# Side-chain changes in a minibinder against phosphoribosylpyrophosphate synthetase

A surface that mixes aromatic rings with charged groups poses a chemical problem: a binder must cover nonpolar atoms without cutting charges off from water or from a partner. The site examined here, on phosphoribosylpyrophosphate synthetase from Flavobacteriaceae, presented such a mixture across helices, strands and loops to a helical minibinder of 64 residues. All structures and all judgments about binding came from computation, and none was measured.

Target sequence: MKNHRLKSEKDYITAYSEKGFTQSYRIQDDMLIDLETKKKFEPEAVQIFAEHRFEGKTNPSDMSILYVLKTSDGKKGTVLANYSPASDTAMAEFFNNVPKRNISQDANIDKAKN

Starting binder sequence: MTKLERLEELYEVIRENEGRISGFGRRIKEVYERPIAAGNEEALLAAFSDDELAVAEVQYLPLQ

The two are predicted to dock like this:
């Protein structure tokens, strides 16, 4: 049986960091803030390369999406957005506003039916 | 490791795992099978950025 080594959000974050996606971000005042450079970006200044969905194993309402992205300054990194009912929705709203032209074709990698 | 070498490694894994690929992996398979059969390496290399290849490598190389 083939073993999937990458099973958790942390595993994916580490793997992407090894590929140069090293920046971390937060949402504040409807802007994406690079935590290292302190630069702020509107949704239009963000390019998304992948969206990895993670569902809670016991509670399906616990969902998160790992976004793999590049900002207009050329830095690249990841951010984990939580979509559970108790979660802050500002991150979800930010990413819903990223223009579709800035999202790589087929960026939603794990939406394929199993 | 060249961009072509990265694509060749990805294609081998994707081909062996066809039932477990999704959007981006499916696109790699489609593009790789058409241009490389015709010997069109330039078109193949232009179809994907290095960042897109890195994403595919994270997704598919662990399946090996």
């Amino acid at each position: 049986m083939k073993n999937h080594r990458l099973k958790s959000e942390k595993d994916y974050i580490t793997a992407y960091s090894e590929k140069g996606f090293t920046q971390s971000y937060r949402i504040q005042d409807d802007m994406l803030i690079d935590l290292e450079t302190k630069k702020k970006f509107e949704p239009e200044a963000v390019q998304i390369f992948a969206e990895h969905r993670f569902e809670g194993k016991t509670n399906p309402s616990d969902m998160s999406i790992l976004y793999v992205l590049k900002t207009s300054d050329g830095k690249k990194g990841t951010v984990l957005a939580n979509y559970s009912p108790a979660s802050d929705t500002a991150m979800a709203e930010f990413f819903n506003n990223v223009p579709k032209r800035n999202i790589s074709q087929d960026a939603n990698i794990d939406k394929a039916k199993n | 490791m060249t961009k072509l070498e990265r694509l060749e490694e990805l294609y081998e894994v994707i081909r062996e795992n066809e039932g477990r690929i999704s959007g981006f992996g499916r696109r790699i398979k489609e593009v790789y099978e058409r241009p490389i059969a015709a010997g069109n390496e330039e078109a193949l290399l232009a179809a994907f950025s290095d960042d897109e290849l890195a994403v595919a490598e994270v997704q598919y190389l662990p399946l090996q």

Each round changed the template, meaning the best binder up to that point.

## Round 1: Val58Asp

Val58Asp was strongly disfavored by the calculation. In the template, Val58 on the binder's fourth helix rested against target Tyr12, Ala15 and Tyr16, whereas the variant could not be placed reliably. Burying a carboxylate in this largely nonpolar patch probably cost too much hydration.

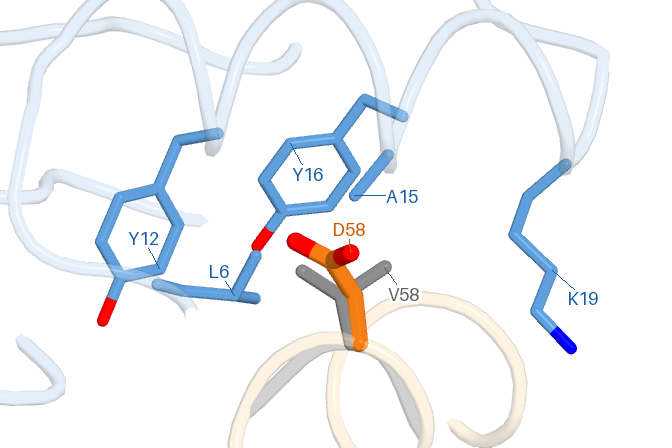
Val58Asp overlaid on the template's pose, with the old side chain gray, the new one orange and target residues, including Tyr12, Ala15 and Tyr16, blue. Dashes in these pictures mark polar contacts in a single prediction; the text goes by what most predictions agree on, which may be fewer bonds.

## Round 2: Val58His

Val58His scored far below the template. No dependable binding arrangement emerged. Although histidine can pair with aromatic rings, it is larger and more polar than valine, and may have fitted poorly beside the target's two tyrosines.

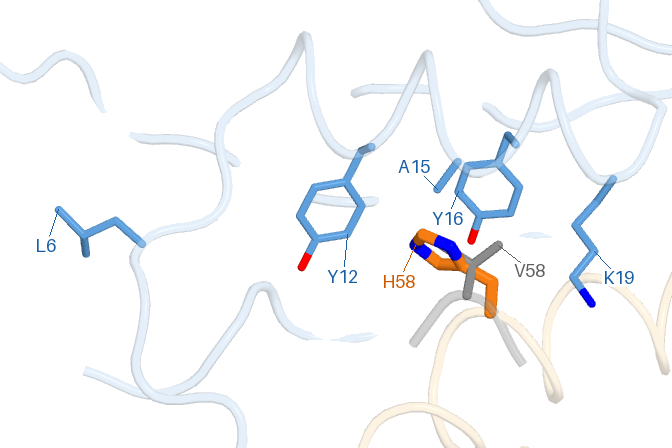
Val58His among target Leu6, Tyr12, Ala15, Tyr16 and Lys19.

## Round 3: Arg20Lys/Glu57Lys

Arg20Lys/Glu57Lys gave a predicted loss. Binder Arg20, in a loop, had only grazed target Lys2, while Glu57 on the fourth helix had formed a salt bridge with target Lys19. The variant's placement was uncertain. Turning that attraction into repulsion was a plausible cause, although neither change was tested alone.

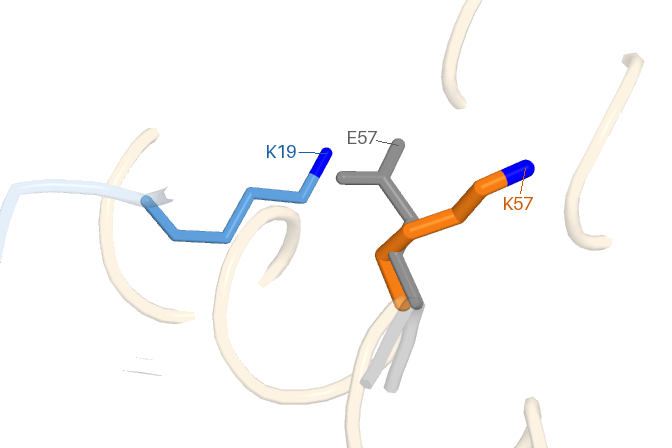
Glu57Lys beside target Lys19.

## Round 4: Phe24His/Val58Arg

Phe24His/Val58Arg was predicted to be severely damaging. Phe24, on the binder's second helix, had lightly brushed target Gln105, Asp106 and Ile109, and the variant yielded no trustworthy complex. A long, charged arginine presumably suited the valine's tyrosine-lined patch poorly, but Phe24His may also have contributed.

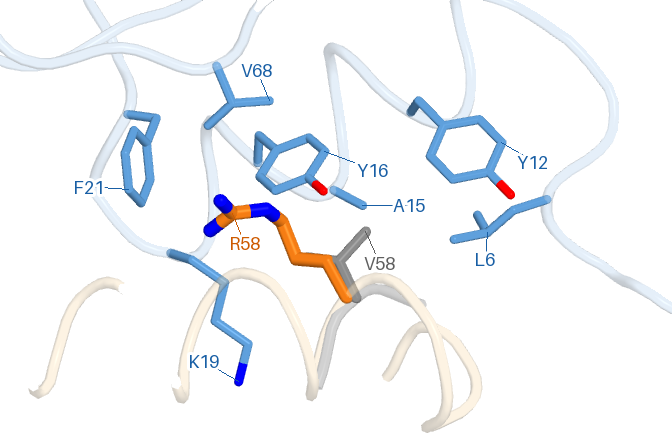
Val58Arg overlaid on the template's pose, near target Tyr12, Ala15, Tyr16 and Phe21.

## Round 5: Gly23Asn/Asp51Trp/Val55Phe

The calculation strongly disfavored Gly23Asn/Asp51Trp/Val55Phe. On the binder's fourth helix, Asp51 had lain against target Phe21 and Phe49 while forming salt bridges with Lys70 and Lys76, and Val55 had nestled against target Tyr16, Phe49 and Ala50. Gly23, on the second helix, had just reached target Asp106. The variant had no reliable placement, perhaps because it surrendered the charge pairing while crowding the interface with large rings.

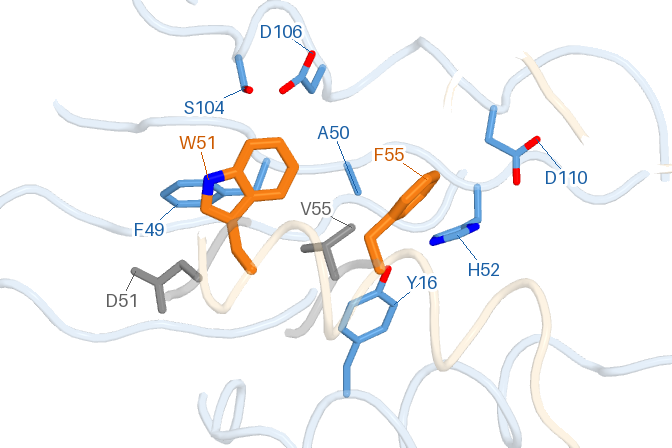
Asp51Trp/Val55Phe with target residues including Tyr16, Phe49, Ala50 and His52.

## Round 6: Ala37Gly/Gln59Ile

Ala37Gly/Gln59Ile scored above the starting design and became the template. Gln59, on the fourth helix, had contacted target Ile109; isoleucine kept that contact and also reached target His52. Elsewhere, binder Arg27 settled against target Gln105, and binder Glu52 gained contact and a hydrogen bond with target Ser104.

Position 37, on the second helix, had no lasting contact with the target before or after. Better nonpolar packing by Ile59 was therefore the simpler explanation, though the two changes were not separated.

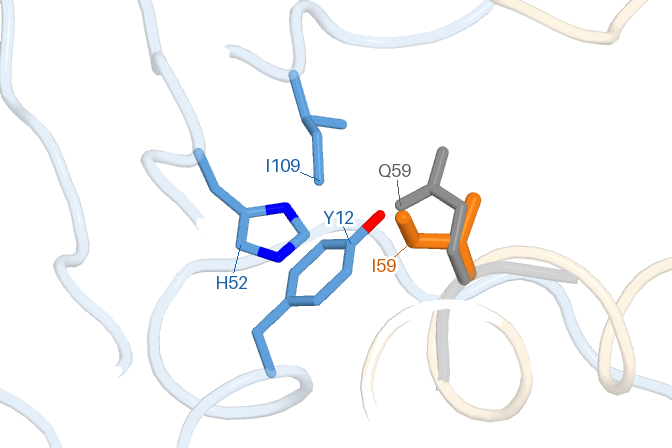
Gln59Ile with target Tyr12, His52 and Ile109.

## Round 7: Glu52Gln

Glu52Gln was predicted to be advantageous and was carried forward. The glutamate, on the fourth helix, had hydrogen-bonded to target Ser104, whereas glutamine bonded to both Ser104 and Asp106. An amide can donate a hydrogen bond to aspartate where a carboxylate would be repelled, which probably explained the benefit from a side chain of nearly the same size.

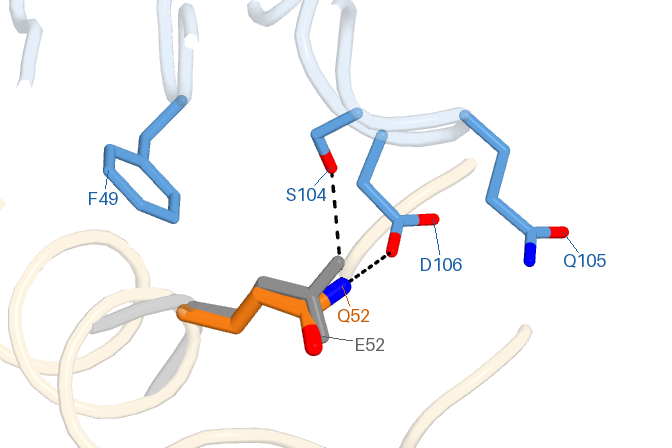
Glu52Gln with target Phe49, Ser104, Gln105 and Asp106.

## Round 8: Glu9Leu/Pro35Lys/Leu44Ala

Glu9Leu/Pro35Lys/Leu44Ala brought a predicted gain, and all three changes entered the template. They lay on the binder's first, second and third helices, respectively, and none of these positions consistently touched the target in either design. The contacts did not explain the result. Removing a helical proline might have steadied the fold, but this remained conjecture.

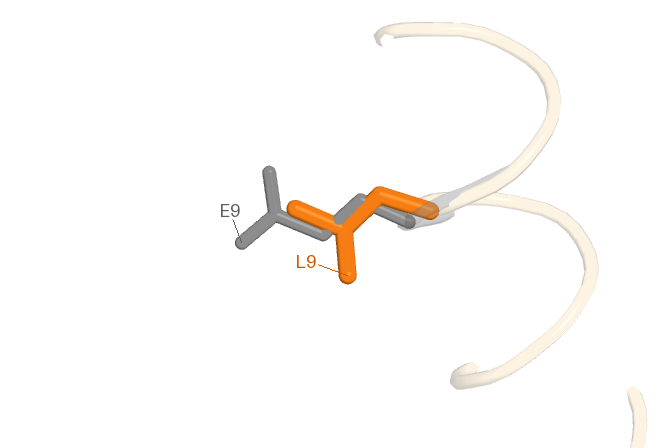
Glu9Leu, with no target residue near enough to be drawn.

## Round 9: Gly23Ser/Leu61Ala

Gly23Ser/Leu61Ala scored below the template and was not kept. Ser23 made glancing contact with target Asn108 and Asp110, where glycine had no regular partner, and position 61 on the fourth helix stayed out of the interface. Binder Glu57 lost its packing against target Lys19, while Gln52 regained a hydrogen bond to target Asp106 that had not persisted in the template. These mixed effects identified no clear cause.

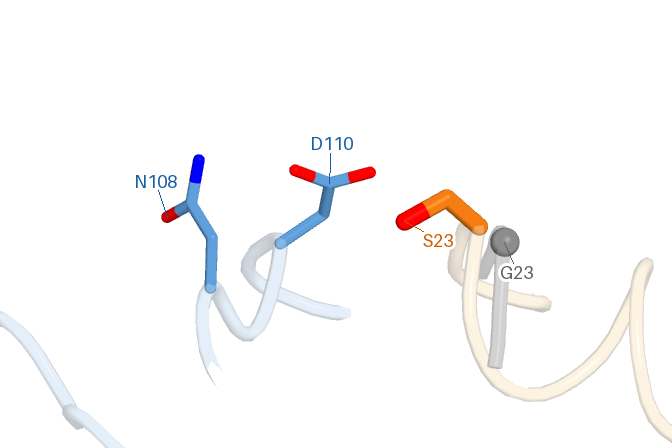
Gly23Ser near target Asn108 and Asp110.

## Round 10: Val58Phe/Pro62Tyr

Val58Phe/Pro62Tyr produced a large predicted loss. Phe58 retained the valine's partners and added target His52. Further along the helix, Pro62 had skimmed target Lys2 and Arg5, whereas Tyr62 lay against Lys7 and Ala15.

The binder shifted, bringing its Leu63 to target Lys7 and Tyr12 but separating Val55 from target Tyr16 and Ile59 from target His52. The larger rings seemed to gain their contacts at the expense of the helix's original fit.

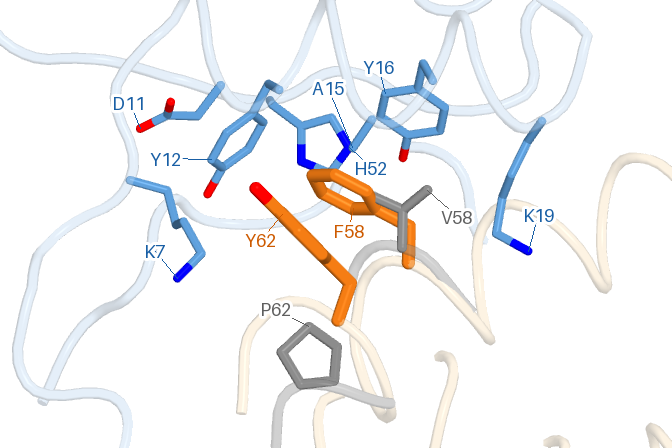
Val58Phe/Pro62Tyr with target residues including Lys7, Tyr12, Ala15, Tyr16 and His52.

## Round 11: Arg20Glu/Arg27Ala/Asp51Leu

Arg20Glu/Arg27Ala/Asp51Leu was heavily disfavored by the calculation. In the template, Arg27 on the second helix lay along target Gln105 and Asp106, forming a salt bridge with the latter. Alanine could not supply that bridge, nor could Leu51 pair with target Lys70 and Lys76. Their removal probably mattered more than the charge reversal at peripheral position 20, but there was no credible complex to inspect.

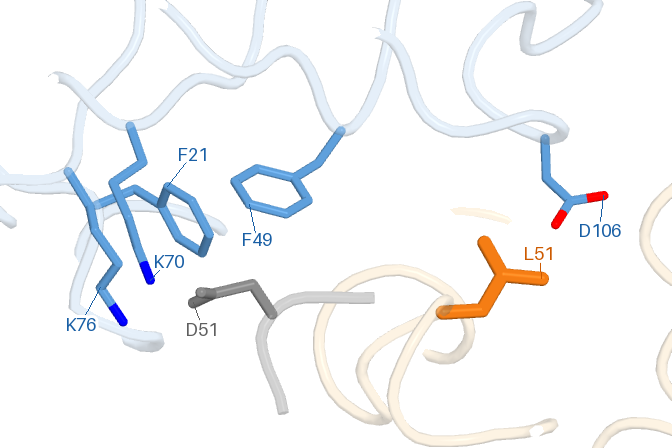
Asp51Leu overlaid on the template's pose, near target Phe21, Phe49, Lys70 and Lys76.

## Round 12: Phe24Ile/Arg27Lys/Glu57Ile

Phe24Ile/Arg27Lys/Glu57Ile scored far below the template. Phe24 had rested on target Asp106, which isoleucine scarcely reached. Lys27 kept the positive charge but held none of arginine's contacts, and Ile57 still touched target Lys19 but without a salt bridge. The binder moved, its Val58 backbone hydrogen-bonding to target Lys7 and its Leu63 meeting target Lys7 and Asp11. These additions apparently failed to compensate for the lost interactions.

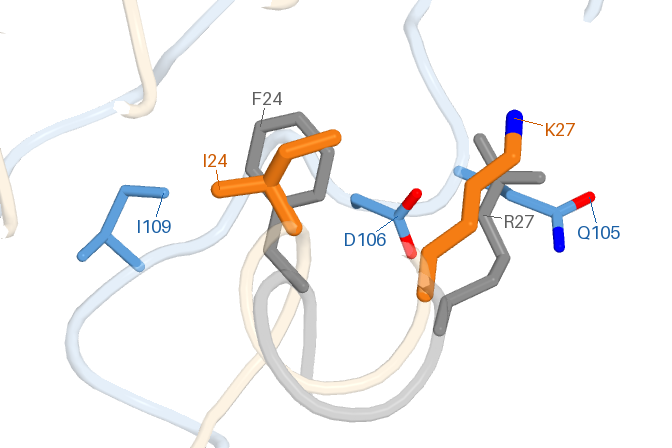
Phe24Ile/Arg27Lys with target Gln105, Asp106 and Ile109.

## Round 13: Arg27Glu/Val55Leu/Gln64Ala

Arg27Glu/Val55Leu/Gln64Ala was predicted to be highly damaging. The binding geometry became uncertain. Glu27 would have faced the like charge of target Asp106, and leucine may have been too long for the valine's place against target Tyr16, Phe49 and Ala50. The binder's terminal Gln64 had made no persistent contact and seemed the least likely contributor.

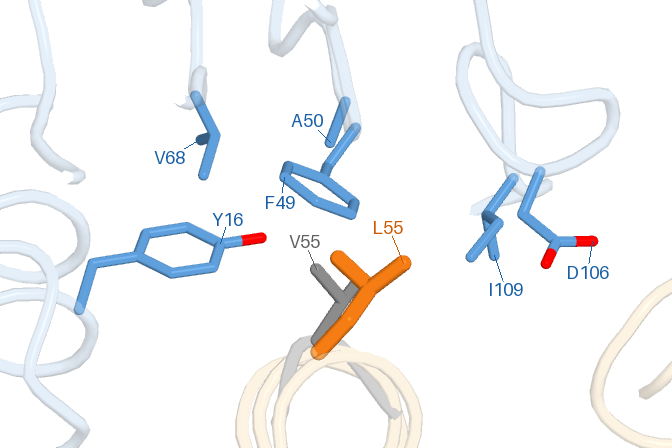
Val55Leu with target residues including Tyr16, Phe49, Ala50 and Val68.

## Round 14: Val55Asp

For Val55Asp, the predicted loss was large. Valine had covered target Tyr16, Phe49 and Ala50, and this single change left the binder without a convincing placement. Because aspartate is similar in size, the cost of burying its charge was a likelier reason than crowding.

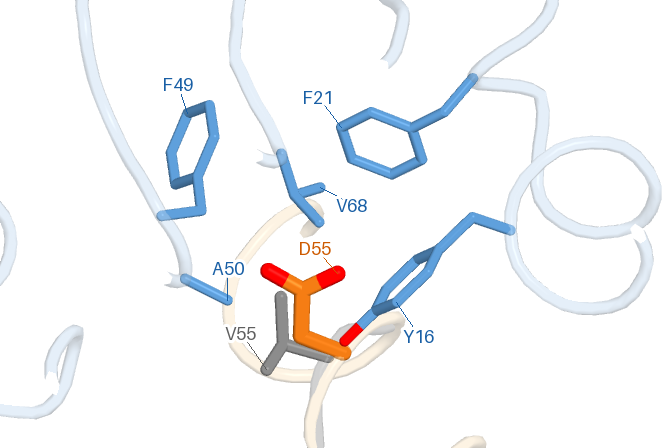
Val55Asp overlaid on the template's pose, near target Tyr16, Phe21, Phe49 and Ala50.

## Round 15: Ile59Glu

The calculation disfavored Ile59Glu. Glutamate stayed against target Ile109 but lost His52, instead hydrogen-bonding to target Tyr12 and, through a backbone interaction, to Lys7. The binder shifted, and its Val58 also formed a backbone hydrogen bond with target Lys7. The new polar bonds appeared to be worth less than isoleucine's nonpolar fit.

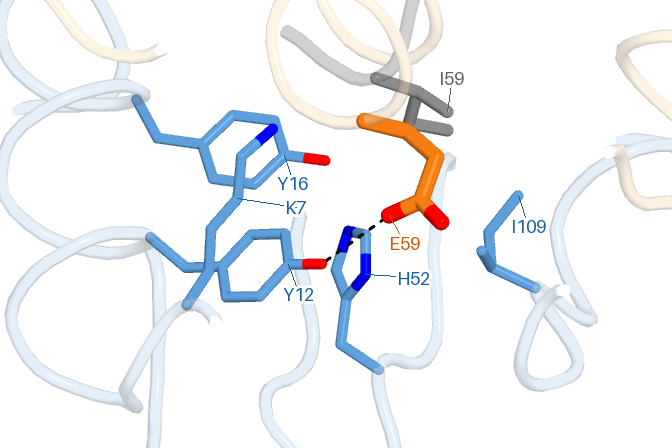
Ile59Glu with target Lys7, Tyr12, Tyr16, His52 and Ile109.

## Round 16: Arg27Gly/Glu57Arg/Ile59Arg

With Arg27Gly/Glu57Arg/Ile59Arg, the binder scored far below the template. No reliable complex was obtained. The changes removed the partner of target Asp106, set a positive charge opposite target Lys19, and replaced the nonpolar side chain at target His52 and Ile109 with a long cation. Any of these could have contributed.

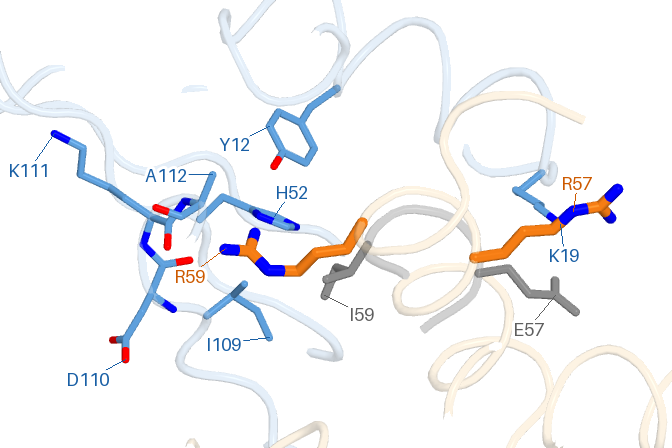
Glu57Arg/Ile59Arg overlaid on the template's pose, near target Tyr12, Lys19, His52 and Ile109.

## Round 17: Gly19Trp/Pro62Glu

Gly19Trp/Pro62Glu was predicted to be damaging. Binder loop position 19 did not engage the target with either residue. Pro62 had lightly touched target Lys2 and Arg5, whereas Glu62 lay near target Glu18 in a shifted complex. Binder Val58 exchanged target Tyr12 for Lys19, Leu63 reached target Lys7, and Gln52 hydrogen-bonded to target Asp106. Repulsion between the glutamates may have contributed, though an effect of tryptophan on the loop could not be excluded.

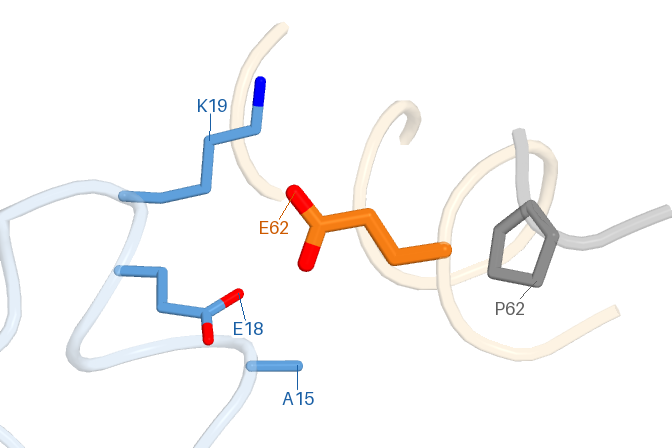
Pro62Glu with the template binder overlaid on the new pose, near target Ala15, Glu18 and Lys19.

## Round 18: Gly19Trp/Asp51Trp/Ile59Asn

Gly19Trp/Asp51Trp/Ile59Asn led to a large predicted loss and was not retained. The variant could not be positioned with confidence. Gly19 had no regular target contact to lose, but Trp51 could not pair with target Lys70 and Lys76 as aspartate had, and Asn59 offered less nonpolar surface to target His52 and Ile109. The latter two changes were plausible causes, although neither was isolated.

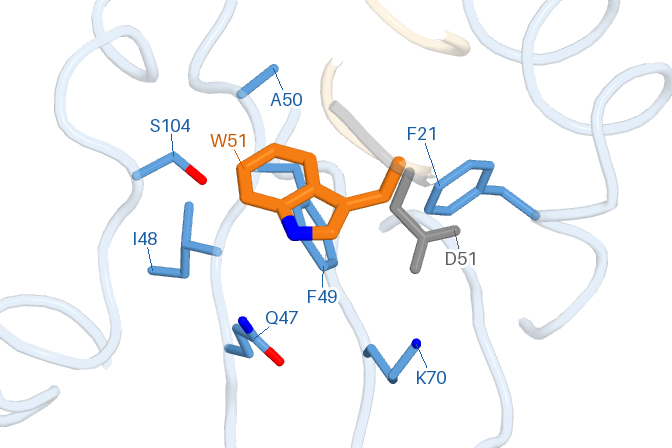
Asp51Trp overlaid on the template's pose, near target Phe21, Phe49, Ala50 and Lys70.

## The final design

The best design was the template established in round 8, carrying Glu9Leu/Pro35Lys/Ala37Gly/Leu44Ala/Glu52Gln/Gln59Ile. It scored far above the starting binder, and its interface was predicted with confidence.

Final binder sequence: MTKLERLELLYEVIRENEGRISGFGRRIKEVYERKIGAGNEEAALAAFSDDQLAVAEVIYLPLQ

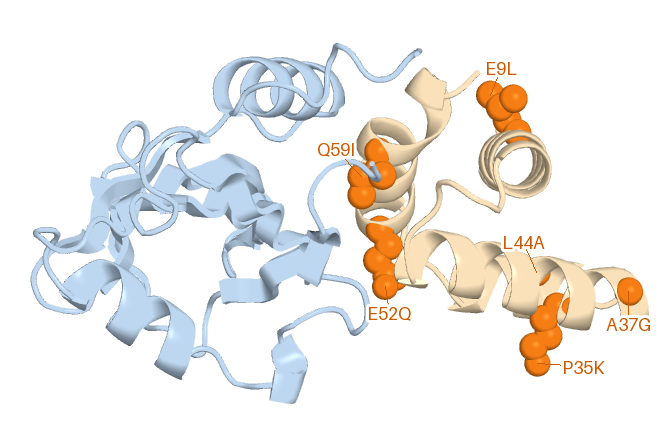
The final complex, with the target pale blue, the binder pale orange and side chains that differ from the start as orange spheres.

## What the predictions favored

The predictions favored a fourth helix with compact, branched nonpolar side chains: Val55 against target Tyr16, Phe49 and Ala50, Val58 against target Tyr12, Ala15 and Tyr16, and Ile59 against target His52 and Ile109. Single changes argued against a negative charge at all three positions, and against histidine at 58. Other bulky replacements at 55 and 58 also fared poorly, though only combinations tested them.

Complementary charges surrounded this core. Binder Asp51 paired with target Lys70 and Lys76, Glu57 with target Lys19, and Arg27 with target Asp106, while binder Ala54 and Phe24 added packing against Lys19 and Asp106, respectively. Every variant that replaced one of the three charged residues was disfavored, always alongside other changes. At binder position 52, neutral glutamine was preferred to glutamate, although its hydrogen bonds were not steady features of the final model.

Overall, the calculation favored keeping the core compact and nonpolar, with acids at 51 and 57 and arginine at 27. The things to avoid were charge in the core, like charges facing each other, and added contacts that displaced the helix.